Scientist: The site we want to cover on this Uma2 family endonuclease, from Verrucomicrobiales, is awkward. Greasy side chains sit on loops and strands, but acids, an arginine and exposed backbone lie among them. A binder has to bury the first without stranding the second. Here are the sequences.

Target: MGVAADFDLVSIEDYLAGELVSTIKHEYLGGVVHAMAGASASHNMAVGNIFAALHSGLKGRLCRPFNSDMKMRIQTPFMTRFYYPDVSVVCRPNPPDSSYQDEPVVVVEVLSHTTRRADEGEKKDAYLMIPSLRVLMLVDTDQRRVRIYRRGAQGFVTEQYTAVDAVIPLPEVETELALVDIYENVVIGPEEAPSDEV

Starting binder, 88 residues: MSLLDEFADFIMKEDPKKAENVEEFLAALLKYYKKLKKKLIKRIKELKKEAEDDDDSEEQLKEAMKEYKELQKMAIKIEIFPEEYFKQ

This is the structural model for those sequences.
């Protein structure tokens, strides 16, 4: 499964089995697996903050958050995809042995310089195709900015939150997220990409 | 002509544009996409078998896989933004 899979088409069954034992996470796009890149400390901190806030805010409720180790399946007539969103919220009972979800209500992606350029367009749009999805949250780490795609009557509408004291309402799951919590201990500013000067 | 080129030509040809709505357009494209996908998957499997013994087949395998990934990227764009391809 491992190294040889770079030149092979992988069935869904083999992908799911391989991910259970792999030391590297892979995204799946219609038979093609892609190894996931590592993340910066700022990315990791923001993801942890968001998960912790949602975990606390949803305690005891049917809707529960999942961290970046839970796969999200997106099925369309053209292909099946699996991604690992940074945080997802699912509002139905889950079998304890499930290795993926396909009915998220909220999906959160924390963007770095690398992930913003490579994934933001197509991956964002793929999430928006999920019928159950009510909120897609895109969290920047190079600036204090959270963009929201919220399902309304006529499709998704966009919102943007930039104020230090802003609070993002999440009535869809009866909670909220404060930007002060999202960005706690997150260094905000020019991205820490490798310098071309070296 | 590559299979990616065939798919692009099909999108631009009259058969999908004869659809009366976006759903008929997508159904026509999906049928053709599945046909091309099957041909490309068969090609990849054959090349993988040959590449164990042949450097030229290994290079062709890399190109076929690249073509498959590009076919998927095109299909994703159409799936997400079908009206940009349907109207005209």
């Amino acid at each position: 499964m491992g190294v040889a899979a770079d030149f092979d088409l992988v069935s869904i069954e083999d992908y799911l089995a391989g991910e259970l034992v792999s030391t590297i996470k892979h995204e799946y796009l219609g038979g093609v697996v892609h190894a996931m890149a590592g993340a910066s400390a700022s990315h990791n901190m923001a993801v942890g903050n968001i998960f912790a806030a949602l975990h606390s805010g949803l305690k005891g409720r049917l809707c529960r958050p999942f961290n970046s180790d839970m796969k999200m399946r997106i099925q369309t007539p053209f292909m099946t995809r699996f991604y690992y969103p940074d945080v997802s919220v699912v509002c139905r009972p889950n079998p304890p042995d499930s290795s993926y979800q396909d009915e998220p209500v909220v999906v959160v992606e924390v963007l770095s310089h690398t992930t913003r350029r490579a994934d933001e367009g197509e991956k964002k749009d793929a999430y928006l195709m999920i019928p159950s999805l009510r909120v897609l949250m895109l969290v920047d780490t190079d600036q204090r900015r959270v963009r929201i795609y919220r399902r309304g009557a006529q499709g998704f509408v966009t919102e943007q939150y930039t104020a230090v004291d802003a609070v993002i309402p999440l009535p869809e799951v009866e909670t909220e997220l404060a930007l002060v919590d999202i960005y706690e201990n997150v260094v905000i500013g020019p991205e820490e990409a490798p310098s071309d000067e070296v | 002509m590559s299979l990616l080129d065939e798919f692009a030509d099909f999108i631009m040809k009259e058969d999908p544009k004869k659809a009366e709505n976006v759903e008929e357009f997508l159904a026509a494209l999906l049928k053709y996409y599945k046909k091309l996908k099957k041909k490309l998957i068969k090609r990849i499997k054959e090349l993988k078998k040959e590449a164990e013994d042949d450097d030229d087949s290994e290079e062709q395998l890399k190109e076929a896989m690249k073509e498959y990934k590009e076919l998927q990227k095109m299909a994703i764009k159409i799936e997400i933004f079908p009206e940009e391809y349907f109207k005209q």

Colleague: One caution first: the structures and the binding outcomes here are all computed from predicted interfaces, and none has been measured.

In the starting model, two binder helices do the work. On helix 3, Leu30 and Tyr33 cover the target's Phe78, with Leu30 also on Pro77. Further along, Ile41 and Ile44 meet the target's Leu9, and Lys48 forms a salt bridge with its Asp8. On helix 4, Lys62 lies against Phe7, Met65 and Tyr68 reach Leu9, and Gln72 hydrogen-bonds to the backbone of Leu29 and Gly30. Ile76 sits by Met79, Arg81 and Glu122, while Glu79 pairs with Arg81.

Scientist: Start with helix 4. Is binding better after histidine in place of Ala75, or not?

Colleague: Not; it's predicted to be far worse. Ala75 is a small residue resting on the target's Phe78. With histidine, the model no longer places the binder reliably, so there are no new contacts to read. A likely reason is size: the larger, more polar ring may not fit where a methyl group did. The starting design stays the current lead.

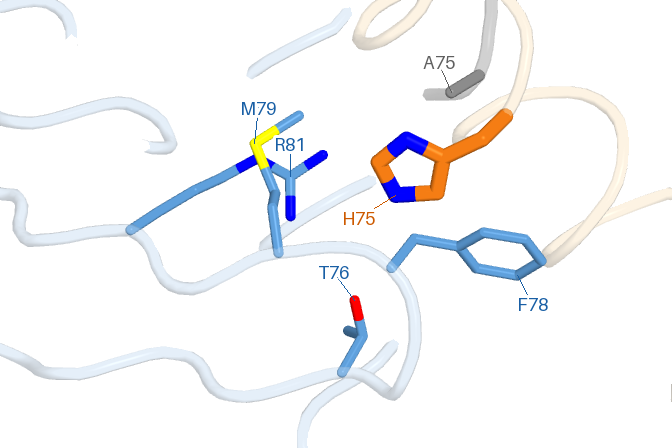
Histidine (orange) in place of Ala75 (gray), with the target's Thr76, Phe78, Met79 and Arg81 in blue. Throughout, dashed lines are the polar contacts of just the one model drawn; some don't hold up in repeat predictions, and the text doesn't count them.

Scientist: Next candidate: arginine in place of Lys69, also on helix 4. Favourable or unfavourable for binding?

Colleague: Unfavourable, by the prediction. Lys69 lies along the target's Val32. Arginine keeps the positive charge but makes only slight contact with Val32 and Asp6. The bulkier head group perhaps settles less well here, and the nearby acid doesn't make up for it. The lead is unchanged.

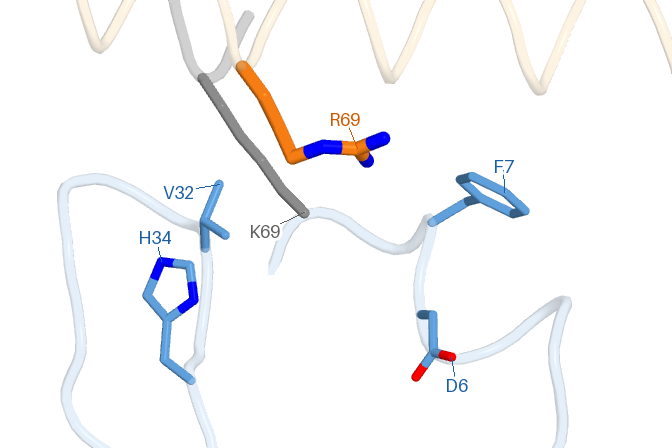
Arginine in place of Lys69, with the target's Asp6, Phe7, Val32 and His34.

Scientist: Now two edits together: leucine in place of Lys62 and glutamate in place of Ile76. Do they improve or worsen binding to the target?

Colleague: They worsen it, the model suggests. Leu62 still covers the target's Phe7, as the lysine did. Ile76 had touched Met79, Arg81 and Glu122; Glu76 keeps only Arg81, through a salt bridge, and puts a negative charge near Glu122. Meanwhile the binder's Glu79 loses its own salt bridge with Arg81. Swapping greasy contact for charge looks like a poor trade, though the pair can't be separated. The lead stands.

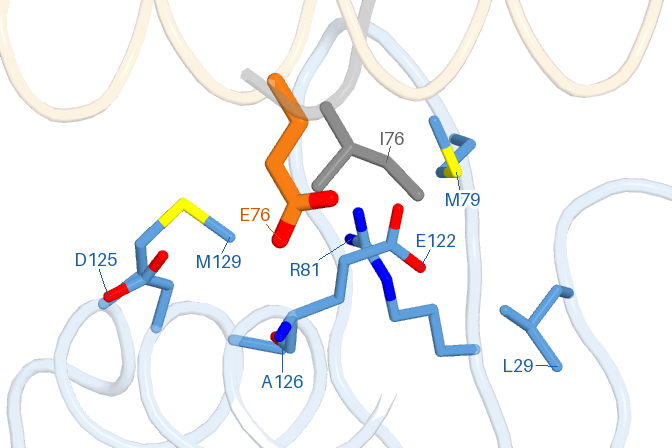
Glutamate in place of Ile76, with the target's Leu29, Met79, Arg81, Glu122, Asp125, Ala126 and Met129.

Scientist: How would binding to the target shift if the binder took on isoleucine in place of Leu61 and glutamine in place of Lys62?

Colleague: It would probably weaken. Leu61 only grazes the target's Phe7, and Lys62 lies against it more fully. After the edits neither position holds a steady contact, and Glu79 again loses its salt bridge with Arg81. The lost cover over Phe7 may explain the result, but not which edit is to blame. We keep the same lead.

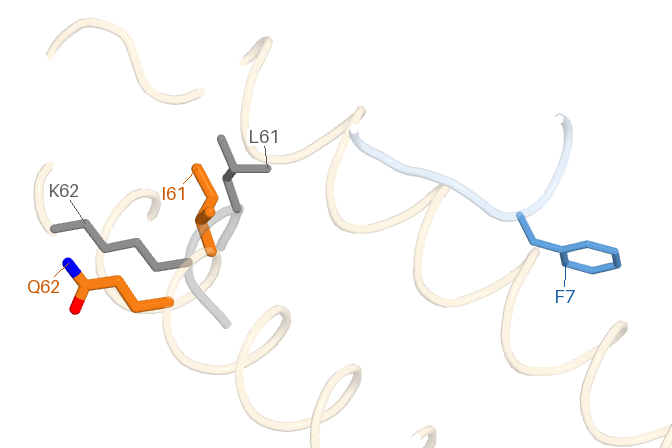
Isoleucine in place of Leu61 and glutamine in place of Lys62, with the target's Phe7.

Scientist: Does tryptophan in place of Gln72 leave the binding affinity of the binder intact?

Colleague: No, affinity is predicted to drop. Gln72 hydrogen-bonds to the backbone of the target's Leu29 and Gly30 and rests on Met79. Trp72 covers Leu29 and Met79, but both hydrogen bonds go, and so does Lys69's contact with Val32. The likely lesson is that added greasy surface doesn't repay the lost polar contacts. The lead remains the starting design.

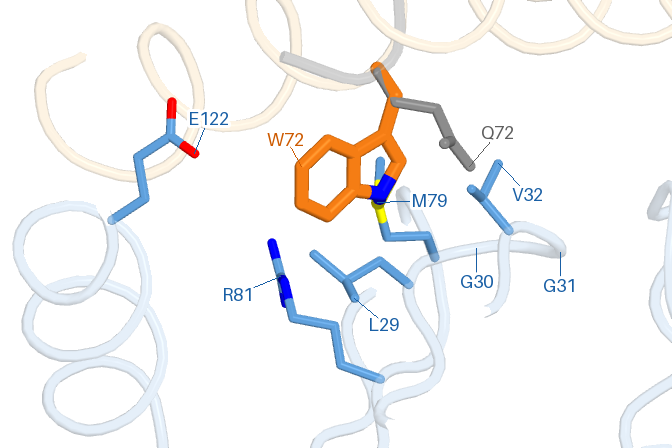
Tryptophan in place of Gln72, with the target's Leu29, Gly30, Gly31, Val32, Met79, Arg81 and Glu122.

Scientist: Is binding better after phenylalanine in place of Met65, or not?

Colleague: Better, according to the prediction. Met65 touches only the target's Leu9. Phe65 reaches Phe7, Asp8, Leu9 and Val32, and the neighbouring Leu61 now settles against Phe7 as well. A broad aromatic ring plausibly suits this largely hydrophobic pocket. This candidate becomes the current lead.

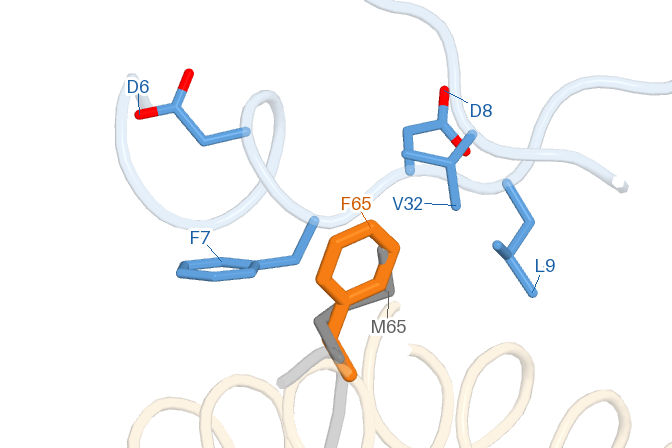
Phenylalanine in place of Met65, with the target's Asp6, Phe7, Asp8, Leu9 and Val32.

Scientist: On that lead, take tryptophan in place of Leu26, on helix 3, with methionine in place of Leu61. Favourable or unfavourable?

Colleague: Neither; the pair looks neutral in the model. Trp26 covers the target's Phe78, which Leu26 had only brushed, and Tyr33 gains a hydrogen bond to that residue's backbone. But Met61 gives up Ala4 and keeps just a light touch on Phe7. Gains at one end may be offsetting losses at the other. Neither edit is carried forward.

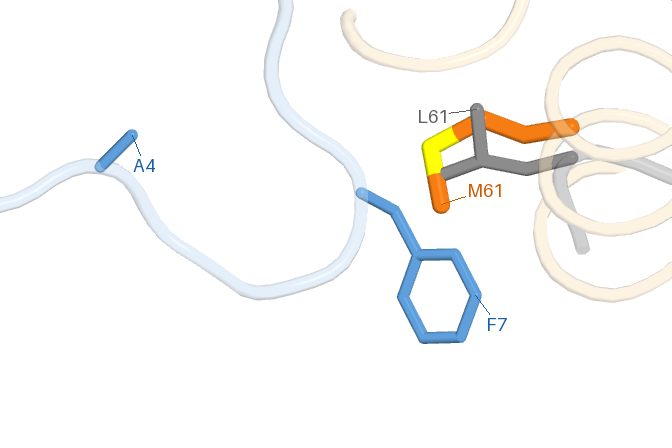
Methionine in place of Leu61, with the target's Ala4 and Phe7.

Scientist: Does serine in place of Asn21, in a binder loop, improve or worsen binding?

Colleague: Neither; it's predicted to be neutral. Position 21 has no steady contact with the target before or after, so swapping one small polar residue for another has little to act on. Lys48 picks up a contact with the target's Ala4, without visible benefit. The lead keeps Asn21.

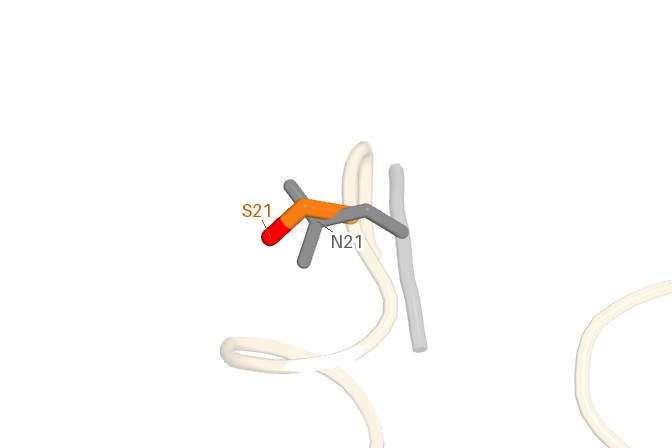
Serine in place of Asn21, with no target residue close enough to be drawn.

Scientist: How would binding shift with methionine in place of Ile44 and alanine in place of Glu79?

Colleague: It would likely weaken, and by a lot. Ile44 sits on the target's Leu9. Glu79 hydrogen-bonds to Thr76, pairs with Arg81, and lies against Phe78 and Met129. The model finds no dependable placement for the double variant. Alanine can't replace the carboxylate's charge, which may be much of the problem, but the methionine can't be cleared. The lead holds.

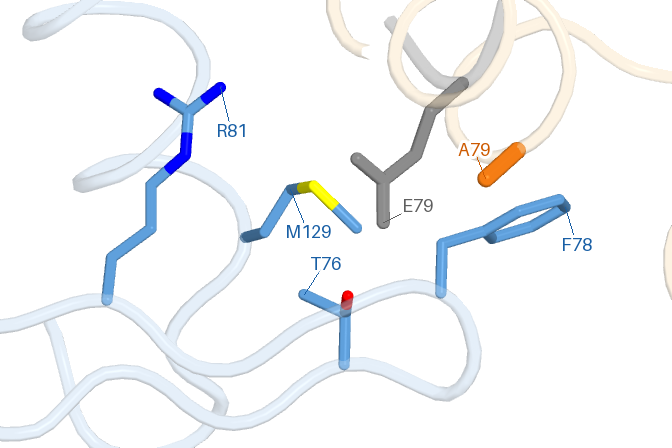
Alanine in place of Glu79, with the target's Thr76, Phe78, Arg81 and Met129.

Scientist: Does isoleucine in place of Phe65, together with arginine in place of Glu79, leave affinity intact?

Colleague: No, affinity is expected to drop sharply. Again the predicted complex can't be trusted enough to read contacts. The lead's Phe65 covers Phe7, Asp8, Leu9 and Val32, and its Glu79 pairs with the target's Arg81. An arginine at 79 would bring positive charge towards positive charge, a plausible cause, but the loss of the aromatic ring could matter too. Both original residues stay in the lead.

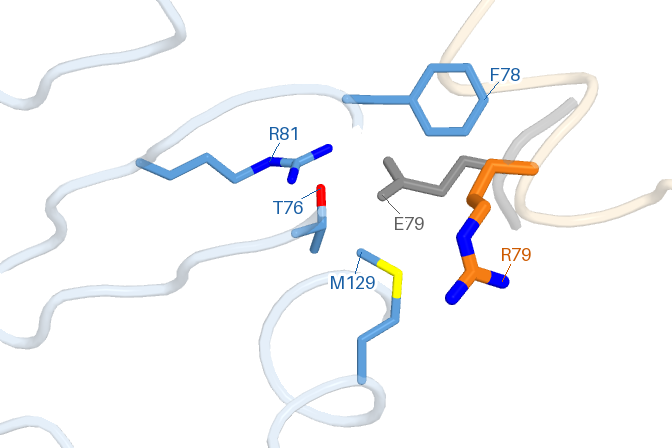
Arginine in place of Glu79, laid onto the earlier design's pose, with the target's Thr76, Phe78, Arg81 and Met129.

Scientist: Is binding better after lysine in place of Leu61, or not?

Colleague: Not; the prediction is far worse. In the lead, Leu61 nestles against the target's Ala4 and Phe7. With lysine, no reliable complex emerges. Putting a charged group against a greasy patch is the likely fault. The lead keeps leucine.

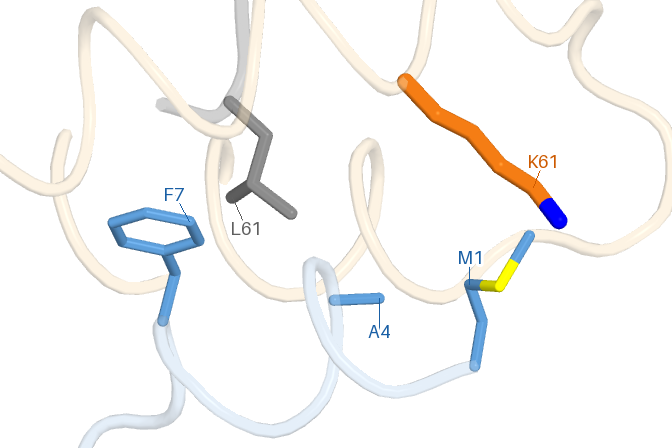
Lysine in place of Leu61, laid onto the earlier design's pose, with the target's Met1, Ala4 and Phe7.

Scientist: Back to position 76: is methionine in place of Ile76 favourable or unfavourable?

Colleague: Neither; it comes out neutral in the prediction. Ile76 now rests on the target's Met79. Met76 shifts to Arg81 and Glu122, and the binder's Lys73 gains contact with Glu122. One uncharged, greasy side chain replaces another, which may be why little changes. The lead retains isoleucine.

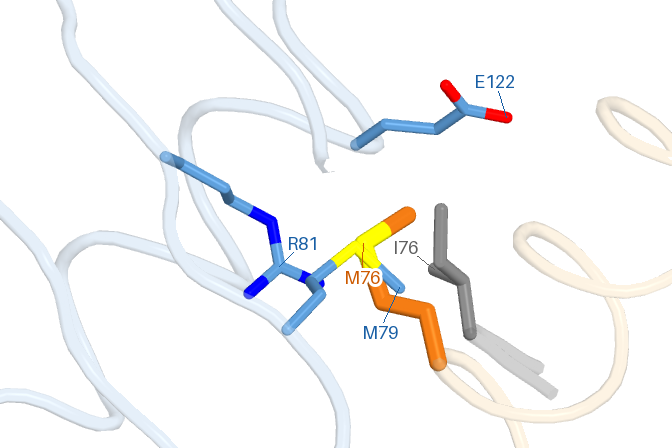
Methionine in place of Ile76, with the target's Met79, Arg81 and Glu122.

Scientist: On helix 3, does phenylalanine in place of Leu30 improve or worsen binding?

Colleague: It worsens it, as modelled. Leu30 lies on the target's Pro77 and Phe78, and Phe30 touches the same two. The contact list therefore doesn't explain the drop; crowding by the larger ring is only a guess. The lead still has Leu30.

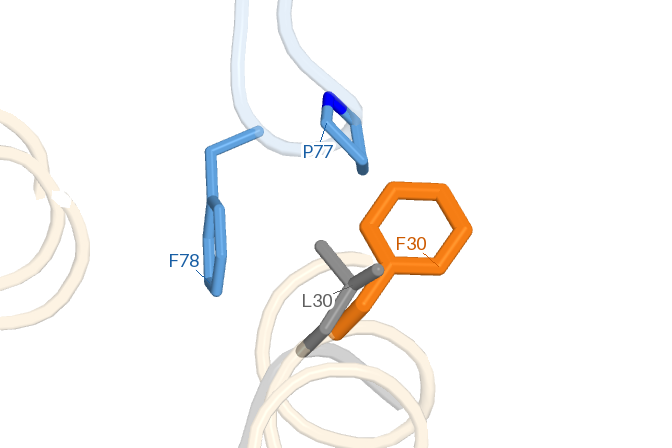
Phenylalanine in place of Leu30, with the target's Pro77 and Phe78.

Scientist: Then go the other way. How would binding shift with alanine in place of Leu30?

Colleague: It would probably strengthen. Ala30 still meets Pro77 and Phe78. Around it, Lys34 gains a hydrogen bond to the backbone of Pro77, and both Gln72 and Ile76 gain contact with the target's Leu29. A smaller side chain may let the helices sit closer, which would also fit phenylalanine's poor showing. This becomes the current lead, carrying Phe65 and Ala30.

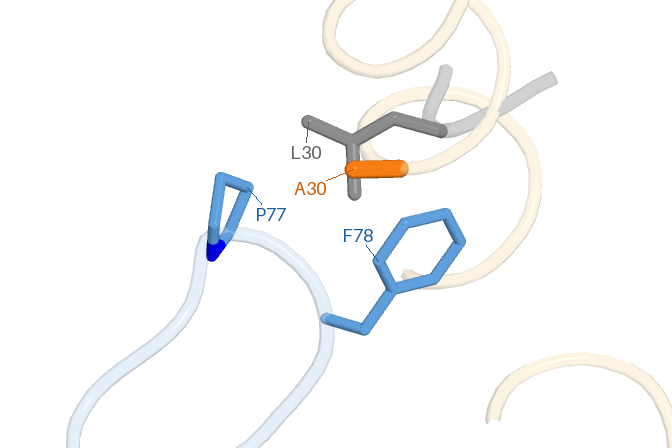
Alanine in place of Leu30, with the target's Pro77 and Phe78.

Scientist: With the new lead, does lysine in place of Leu61 leave affinity intact this time?

Colleague: No, affinity is again predicted to drop severely. Leu61 still covers Ala4 and Phe7, and lysine once more leaves the model without a trustworthy complex. The change at position 30 doesn't rescue it, consistent with a charge being unwelcome here. Leu61 stays.

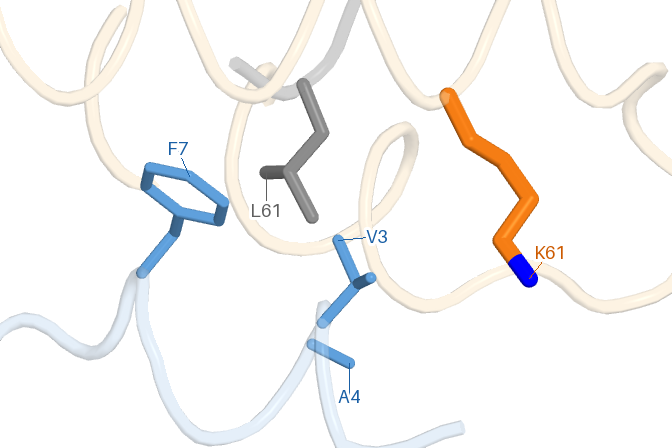
Lysine in place of Leu61, laid onto the earlier design's pose, with the target's Val3, Ala4 and Phe7.

Scientist: Is binding better after tyrosine in place of Glu58, near the start of helix 4, or not?

Colleague: Not better; the prediction is essentially unchanged. Glu58 touches the target's Val3, while Tyr58 turns up against Phe7 instead. One contact is exchanged for another, with no clear net gain. The lead keeps glutamate.

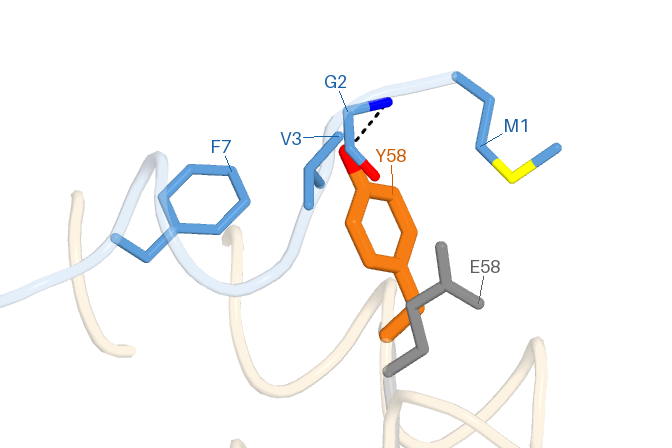
Tyrosine in place of Glu58, with the target's Met1, Gly2, Val3 and Phe7.

Scientist: Two edits on helix 3: leucine in place of Ala27 and isoleucine in place of Leu29. Favourable or unfavourable?

Colleague: Favourable, the model predicts. Ala27 had no steady contact, and Leu27 now covers the target's Pro77. Ile29 stays on Phe78, just as Leu29 did. The added greasy contact at 27 is the visible change, but the edits came together, so neither can claim the credit. Both enter the lead.

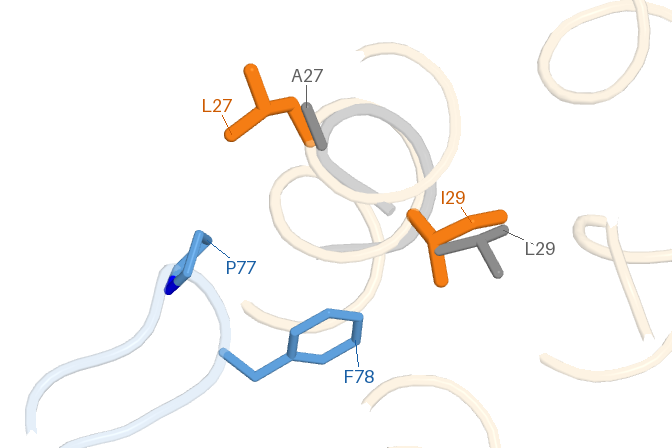
Isoleucine in place of Leu29 and leucine in place of Ala27, with the target's Pro77 and Phe78.

Scientist: So where does that leave the design?

Colleague: This last candidate is the best overall, predicted to bind far better than the start. It carries Leu27, Ile29, Ala30 and Phe65.

Final binder: MSLLDEFADFIMKEDPKKAENVEEFLLAIAKYYKKLKKKLIKRIKELKKEAEDDDDSEEQLKEAFKEYKELQKMAIKIEIFPEEYFKQ

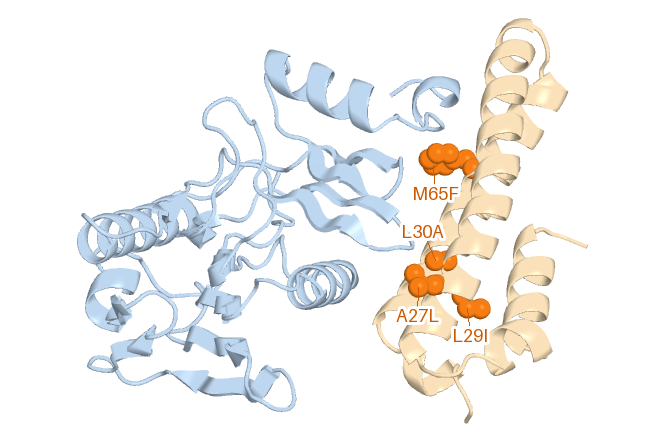
The whole final complex, target in pale blue and binder in pale orange, with the side chains that differ from the start as orange spheres.

Scientist: What, then, does this target want from a binder?

Colleague: The predictions favor greasy side chains wherever the target is greasy. Around Phe7 and Leu9, that means an aromatic at 65, where phenylalanine beat methionine, and leucine at 61, where lysine failed twice. Ile41 and Ile44 also cover Leu9, though 41 was never varied and 44 only alongside another edit.

Along Pro77 and Phe78, fit seems to count as much as greasiness. Alanine at 30 did better than leucine, and phenylalanine did worse. Alanine also looks preferable to histidine at 75. Leucine at 27 with isoleucine at 29 is favored as a pair.

Polar groups belong where they have a partner. Gln72 holds the backbone of Leu29 and Gly30, and tryptophan there cost binding. Glu79 serves Thr76 and Arg81; both candidates that lost it collapsed, though each carried a second edit. Lys48 faces Asp8 and is sensibly kept, though it was never tested.

At 76, an uncharged side chain looks safer: isoleucine and methionine came out level, while glutamate, beside Glu122, appeared only in a losing pair. Lysine is the better choice over arginine at 69, and probably worth keeping at 62, where both replacements came in losing pairs.

What to avoid, then, is charge against the Phe7 patch, bulk at 30 or 75, and giving up a matched polar contact just to add greasy surface.